The target is holo-[acyl-carrier-protein] synthase from Alphaproteobacteria.

Target sequence: MIVGLGSDLIDIRRVEKTIARFGERFTERCFTEVERLKSDGRKARGASYAKRFAAKEACAKALGTGIARGVFWHEMGVVNLPGGKPTMELTGAAAVHLAALIPAGMEARIHLTITDDYPLAQAFVIIEAV

Starting nanobody, numbered sequentially along the chain: QVQLVESGGGLVQAGGSLRLSCAASGRTSSLRAMAWFRRAPGKEREFVAAIFLIVRSTYYTDSVKGRFTISRDHAKNTVSLQMNSLRPEDTAVYYCAASENADLPEEEFDSWGQGTRVTVSA

All structures and binding effects described here are computed predictions, not measurements.

## Mutant 1: Asp103→Thr

Q: What happens if we make Asp103→Thr in the binder's CDR3 loop?

A: The mutant ranks below the starting design, which remains the parent. Asp103 touches target Val34, forms a salt bridge with target Lys38 and hydrogen-bonds to the backbone of target Asn80. Threonine removes the charge, a plausible cause, but the mutant cannot be placed reliably on the target.

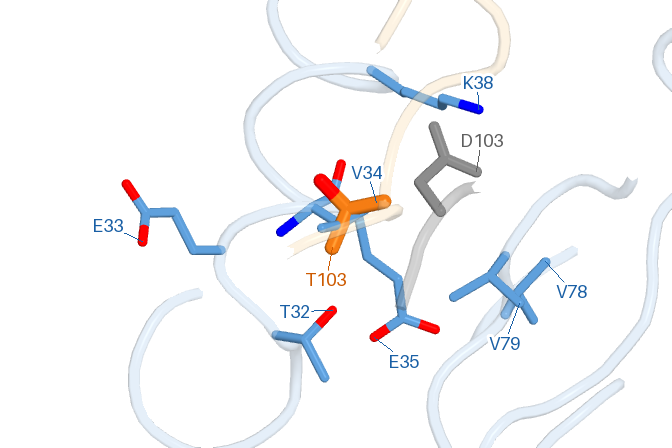
Asp103→Thr laid onto the parent's pose near target Val34 and Lys38, with the old side chain gray, the new one orange and target residues blue. These views use one predicted model apiece and draw its polar contacts as dashes; the description keeps to bonds found in a majority of the models.

## Mutant 2: Asp103→Tyr

Q: How does a large aromatic side chain fare there, with Asp103→Tyr?

A: It is a predicted loss, and Asp103 stays. The binding geometry is again uncertain. With both a small and a large neutral replacement falling behind, the site beside target Lys38 and Asn80 seems to prefer a compact carboxylate.

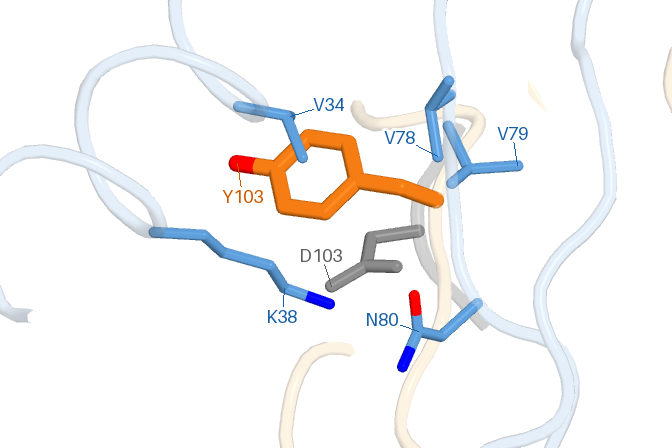
Asp103→Tyr laid onto the parent's pose near target Val34, Lys38 and Asn80.

## Mutant 3: Pro105→Thr

Q: Further along CDR3, what does Pro105→Thr do?

A: It brings a large predicted gain and becomes the parent. Pro105 rests against target Asn80, whereas Thr105 hardly reaches it, and binder Asp103 now settles against Asn80. Threonine's own contacts do not explain the gain. Removing proline's rigid ring may let the loop seat itself better.

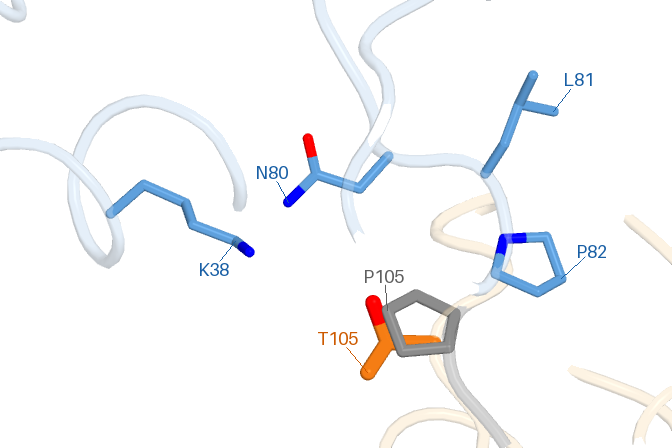
Pro105→Thr with target Lys38, Asn80, Leu81 and Pro82.

## Mutant 4: Val55→Phe/Ser57→Gln

Q: Turning to CDR2, what do you expect from Val55→Phe/Ser57→Gln?

A: The pair comes out ahead in the prediction, and both mutations carry forward. Val55 lies against target Leu90, Ala95 and Leu98, while Phe55 covers Ala95, Leu98 and Ala99, a nonpolar helix surface suited to a broad ring. Binder position 57 moves its hydrogen bond from the backbone of target Ala108 to that of Met88. This mutant alone cannot tell us which change matters.

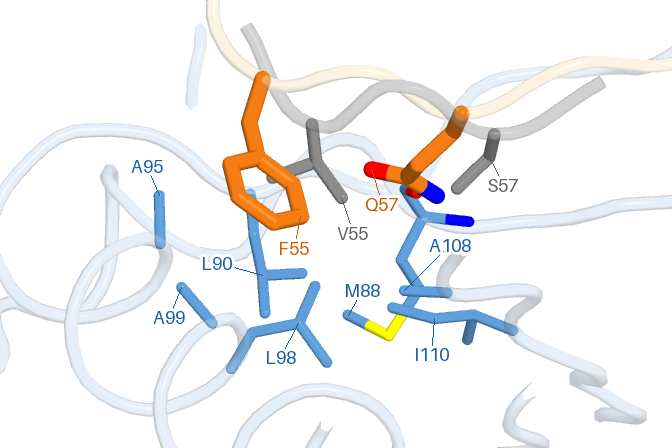
Val55→Phe/Ser57→Gln with target Met88, Ala95, Leu98, Ala99 and Ala108.

## Mutant 5: Phe55→Ile/Asn101→Ser

Q: Where does Phe55→Ile/Asn101→Ser land, with smaller side chains in CDR2 and CDR3?

A: It ranks lower, so the parent stands. Ile55 reaches the same target helix residues as phenylalanine, but Ser101 almost loses the contact that Asn101 makes with target Val34. The cost could come from that gap, from losing the ring, or from both.

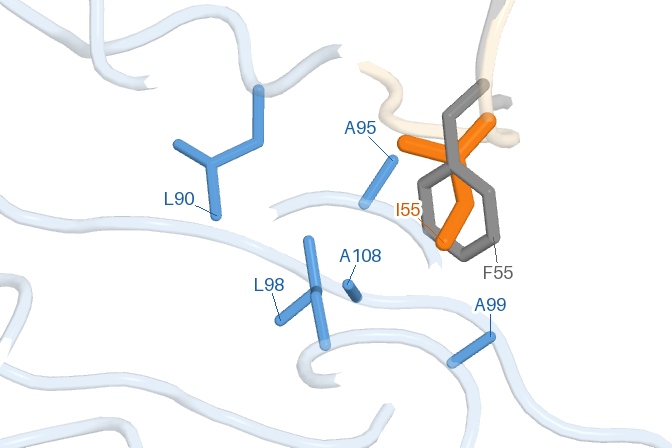
Phe55→Ile with target Ala95, Leu98 and Ala99.

## Mutant 6: Gln57→Ser

Q: Suppose we keep Phe55 and make Gln57→Ser. What changes?

A: The ranking is about level, and the parent keeps Gln57. The hydrogen bond returns from the backbone of target Met88 to that of Ala108. Binder Phe55 trades target Ala99 for Glu89, Leu90 and Ile110, and binder Tyr59 stops leaning on target Thr87. Since serine does about as well as glutamine, the predicted gain in mutant 4 probably comes from Phe55.

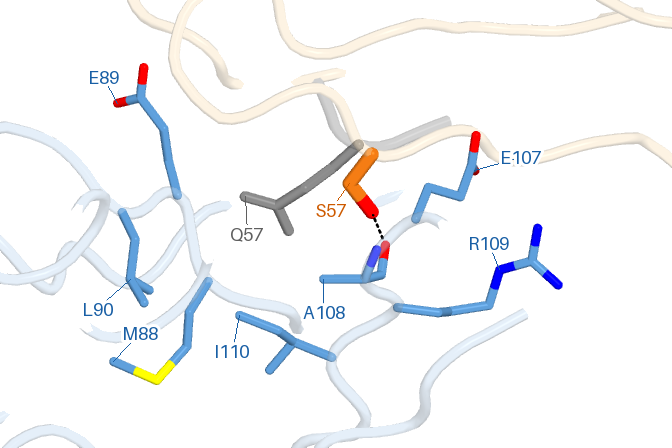
Gln57→Ser with target Met88, Ala108 and Ile110.

## Mutant 7: Thr58→Tyr

Q: Thr58→Tyr exchanges one hydroxyl-bearing residue for another in CDR2. What follows?

A: The modelled interaction gets weaker, and Thr58 stays. Threonine hydrogen-bonds to target Glu107 and Arg109 through both its backbone and its side chain. Tyrosine still touches Glu107 but makes none of those bonds, probably because its hydroxyl sits too far out and its bulk disturbs the fit against this strand.

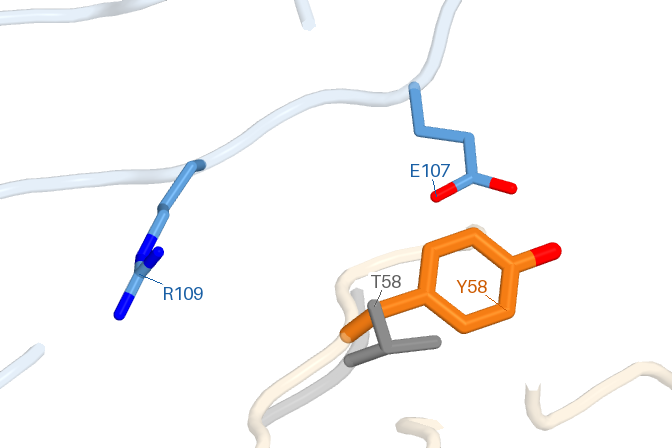
Thr58→Tyr with target Glu107 and Arg109.

## Mutant 8: Arg32→Glu

Q: What if we reverse a charge in CDR1 with Arg32→Glu?

A: The result is a large predicted loss, and the parent is kept. Arg32 forms a salt bridge with target Glu89. Glutamate would put like charges together, so repulsion is a reasonable inference, although the mutant yields no dependable model of the complex.

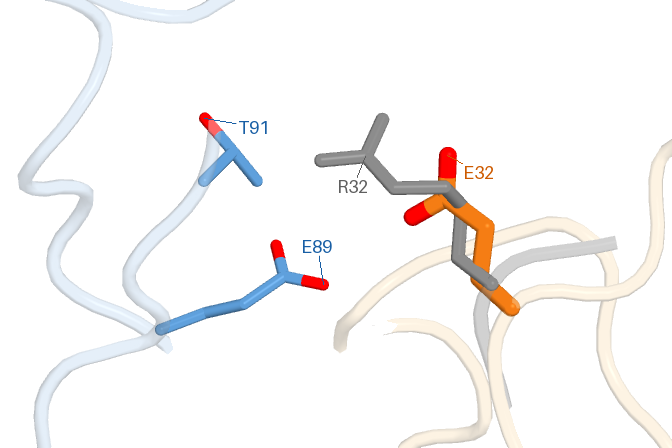
Arg32→Glu with target Glu89 and Thr91.

## Mutant 9: Arg56→Lys/Gln57→Tyr

Q: How does CDR2 respond to Arg56→Lys/Gln57→Tyr?

A: The mutant scores far below the parent and is set aside. Arg56 lies along target Glu107 in a salt bridge. Lys56, despite its equal charge, only grazes that residue, and binder Thr58 also loses its packing there. Tyr57 gives up the bond to target Met88, but contacts Ala108 and Arg109 and hydrogen-bonds to Thr87 and the Ile110 backbone. The looser hold on Glu107 may outweigh these additions, though neither mutation is tested alone.

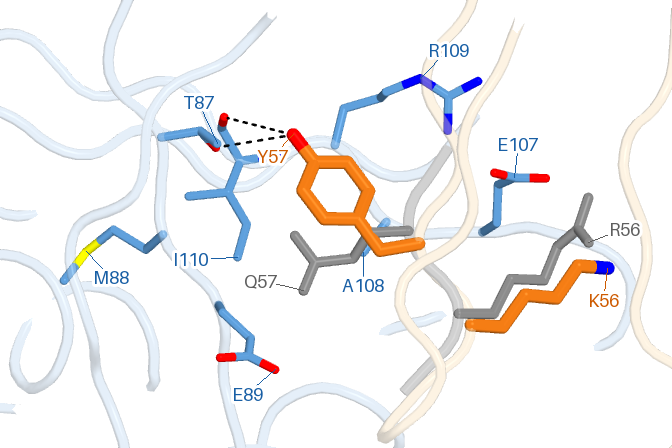
Arg56→Lys/Gln57→Tyr with target Thr87, Glu107, Arg109 and Ile110.

## Mutant 10: Phe52→Tyr/Asp103→Gly

Q: Phe52→Tyr/Asp103→Gly adds a hydroxyl in CDR2 and removes a side chain in CDR3. Which way does it go?

A: It comes out far behind in the prediction, leaving the parent in place. Tyr52 touches target Glu89 just as phenylalanine does. Gly103 loses aspartate's links to target Lys38 and Asn80 and merely brushes Val79. CDR2 also shifts: binder Phe55 leaves target Ala95 for Ile102 and Ala108, and binder Arg56 gains a backbone bond to Ala108, but Arg56 and Thr58 lose polar links to target Glu107. Earlier mutants make the missing aspartate the likelier cause, without clearing Tyr52.

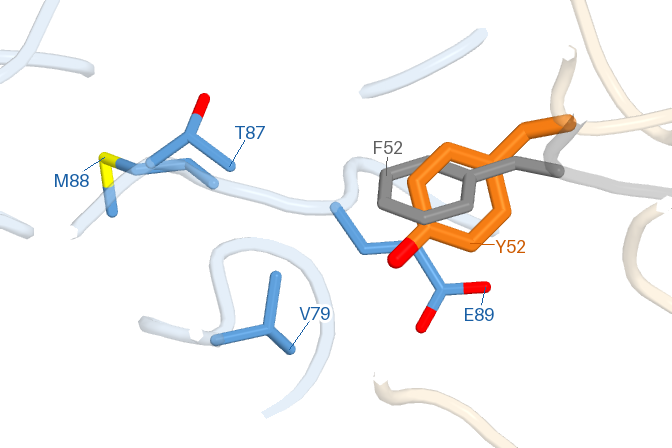
Phe52→Tyr with target Val79, Thr87 and Glu89.

## Mutant 11: Ile54→Leu/Thr58→Glu

Q: What would you guess for Ile54→Leu/Thr58→Glu, both in CDR2?

A: It ranks far lower, and neither mutation is kept. In the parent, Ile54 rests on target Thr91, and Thr58 bonds to target Glu107 and Arg109. The mutant's placement is too uncertain to read contacts from. A new negative charge beside Glu107 may be unfavorable, but leucine's different branching could also contribute.

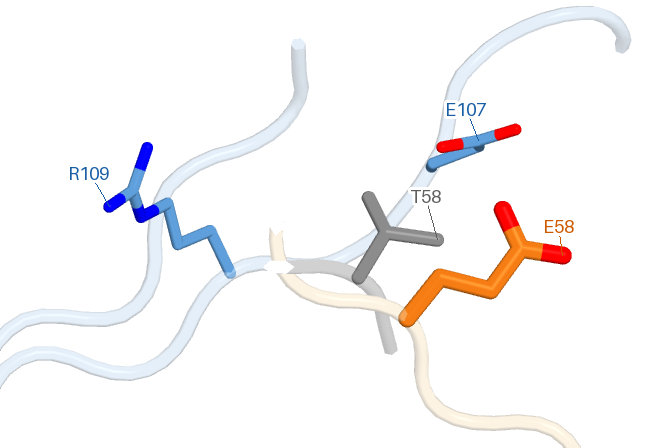
Thr58→Glu with target Glu107 and Arg109.

## Mutant 12: Phe55→Tyr

Q: Phe55→Tyr puts a hydroxyl on the ring facing the target helix. What is the effect?

A: The modelled interaction gets stronger, and this mutant becomes the parent. Tyr55 covers the same target residues, Ala95, Leu98 and Ala99, while binder Gln57 now touches target Ile110 and hydrogen-bonds to its backbone. The new hydroxyl has no evident partner, so the benefit may come indirectly from a small adjustment of CDR2.

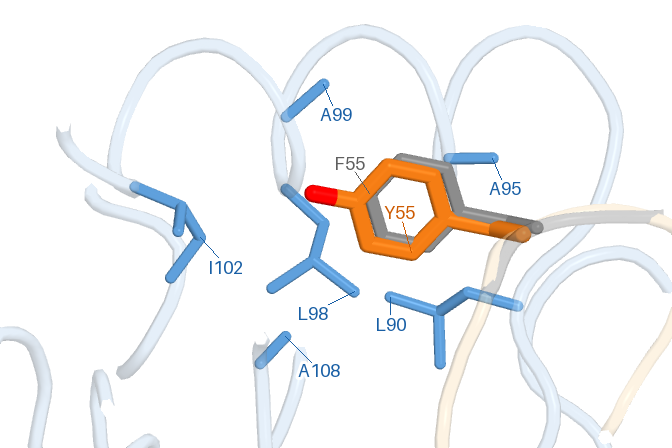
Phe55→Tyr with target Ala95, Leu98 and Ala99.

## Mutant 13: Phe52→Trp/Thr58→Tyr

Q: What happens when we enlarge two CDR2 residues with Phe52→Trp/Thr58→Tyr?

A: We get a large predicted loss, and the parent stands. Trp52 adds target Thr87 to its Glu89 contact, but Tyr58 loses the hydrogen bonds to target Glu107 and Arg109. Binder Tyr55 slides from target Leu98 and Ala99 toward Thr91, and binder Arg56 loses its salt bridge. New contacts with target Leu90 and Pro82 apparently do not compensate. Tyr58 is unfavorable alone in mutant 7, while tryptophan's share is unknown.

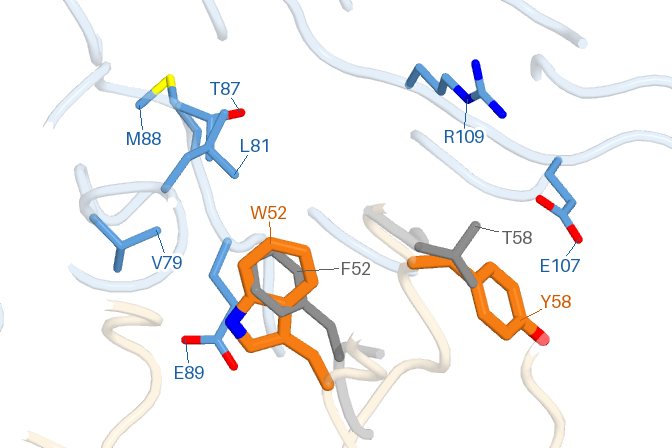
Phe52→Trp/Thr58→Tyr with target Thr87, Glu89, Glu107 and Arg109.

## Mutant 14: Arg32→Tyr

Q: How does a neutral ring do in CDR1, with Arg32→Tyr?

A: It scores far below the parent, so Arg32 stays. No trustworthy bound arrangement emerges, and tyrosine cannot form the salt bridge with target Glu89. Since neutral and acidic replacements both fare badly, losing arginine seems costly even without charge repulsion.

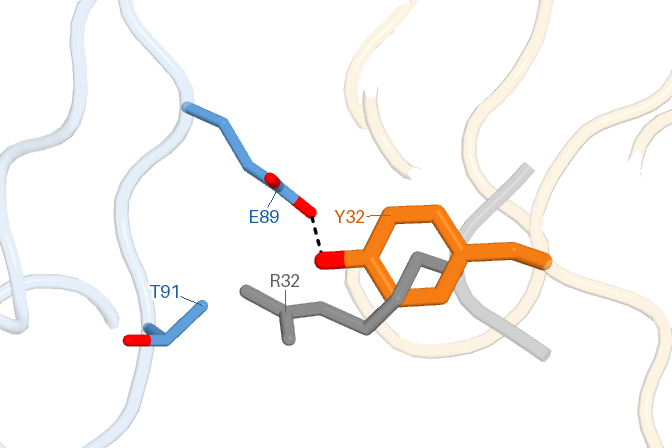
Arg32→Tyr with target Glu89 and Thr91.

## Mutant 15: Gln57→Ser

Q: With Tyr55 now in the parent, what does Gln57→Ser do?

A: The prediction is essentially unchanged, and Gln57 is retained. Serine bonds to the backbone of target Ala108 in place of Met88 and Ile110. Binder Tyr55 leaves target Ala99 to touch Leu90 and bond to its backbone, while binder Tyr59 loses its hydrogen bond to target Thr87. These exchanges appear to balance.

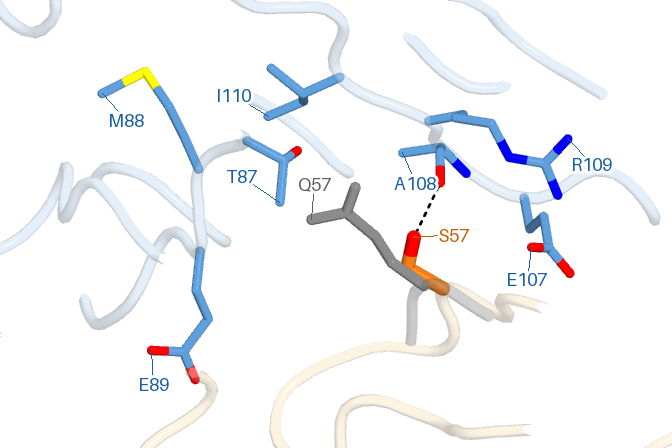
Gln57→Ser with target Thr87, Met88, Ala108 and Ile110.

## Mutant 16: Gln57→Val/Asp103→Thr

Q: What about β-branched residues in both CDR2 and CDR3, with Gln57→Val/Asp103→Thr?

A: The pair falls far behind in the prediction and is dropped. In this parent, Gln57 bonds to the target backbone at Met88 and Ile110, and Asp103 touches target Val34 and Asn80 and bonds to the latter's backbone. The mutant has no reliable placement. Thr103 is already unfavorable in mutant 1, and valine, whose side chain cannot hydrogen-bond, may add to the cost.

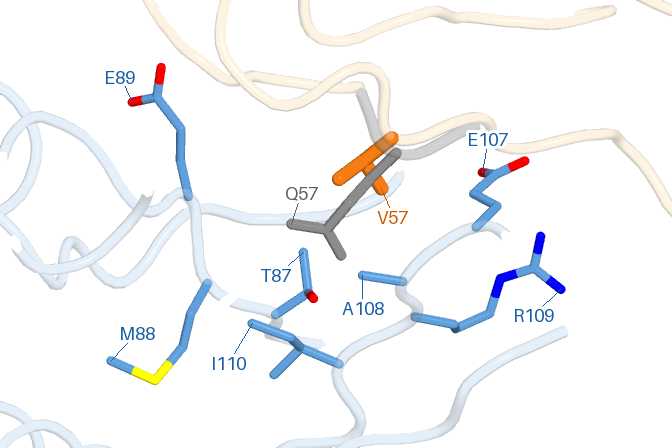
Gln57→Val laid onto the parent's pose near target Met88, Ala108 and Ile110.

## Mutant 17: Gln57→Phe

Q: How does Gln57→Phe, an aromatic ring in place of an amide, compare?

A: It ranks about even with the parent, which is kept. Phe57 exchanges glutamine's bonds to the target backbone for packing against Leu81 and Arg109. Binder Tyr55 again shifts from target Ala99 to Leu90, and binder Tyr59 loses its bond to target Thr87 but reaches Pro82. Side-chain hydrogen bonds at position 57 therefore seem replaceable.

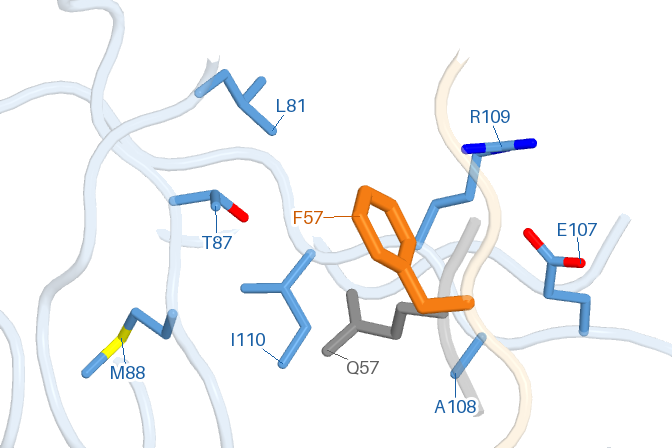
Gln57→Phe with target Leu81, Met88, Arg109 and Ile110.

## What the predictions favor

The best design overall is mutant 12, which carries Val55→Tyr/Ser57→Gln/Pro105→Thr. It ranks far above the start, and its interface is predicted with confidence.

Final sequence: QVQLVESGGGLVQAGGSLRLSCAASGRTSSLRAMAWFRRAPGKEREFVAAIFLIYRQTYYTDSVKGRFTISRDHAKNTVSLQMNSLRPEDTAVYYCAASENADLTEEEFDSWGQGTRVTVSA

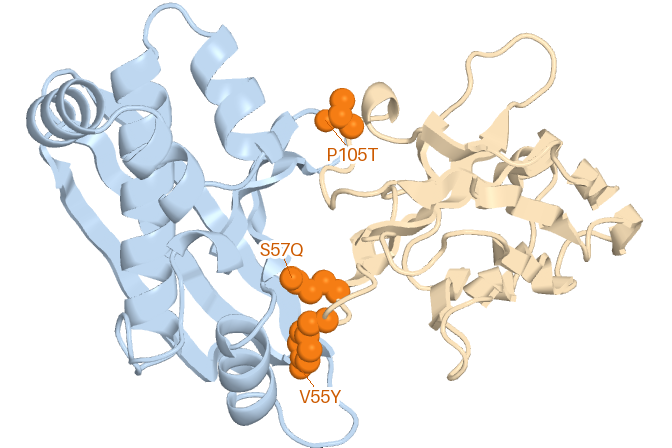
The final complex, with the target pale blue, the binder pale orange and the side chains of Val55→Tyr/Ser57→Gln/Pro105→Thr as orange spheres.

The predictions favor a binder with well-matched polar anchors: arginine at 32 for target Glu89, a compact threonine at 58 for target Glu107 and Arg109, and aspartate at 103 for the backbone of target Asn80. That aspartate also pairs with target Lys38 in earlier parents, though not in the final model. Arginine at 56 appears to suit target Glu107, but that evidence comes from a double mutant.

Around these anchors, the predictions favor an aromatic ring at binder position 55, with tyrosine the best of those tried, against the target helix at Ala95, Leu98 and Ala99. They strongly prefer threonine to proline at binder position 105. Position 57 is tolerant, accepting glutamine, serine or phenylalanine about equally. Binder Phe47, Tyr59, Ala102 and Leu104 also line the interface but are never varied, and Phe52, Ile54 and Asn101 change only in pairs, so their individual preferences remain open.

The changes to avoid, according to the predictions, are removing the charges at binder positions 32 and 103, putting a bulky ring at 58, and loosening CDR2's hold on target Glu107, even in exchange for new contacts elsewhere.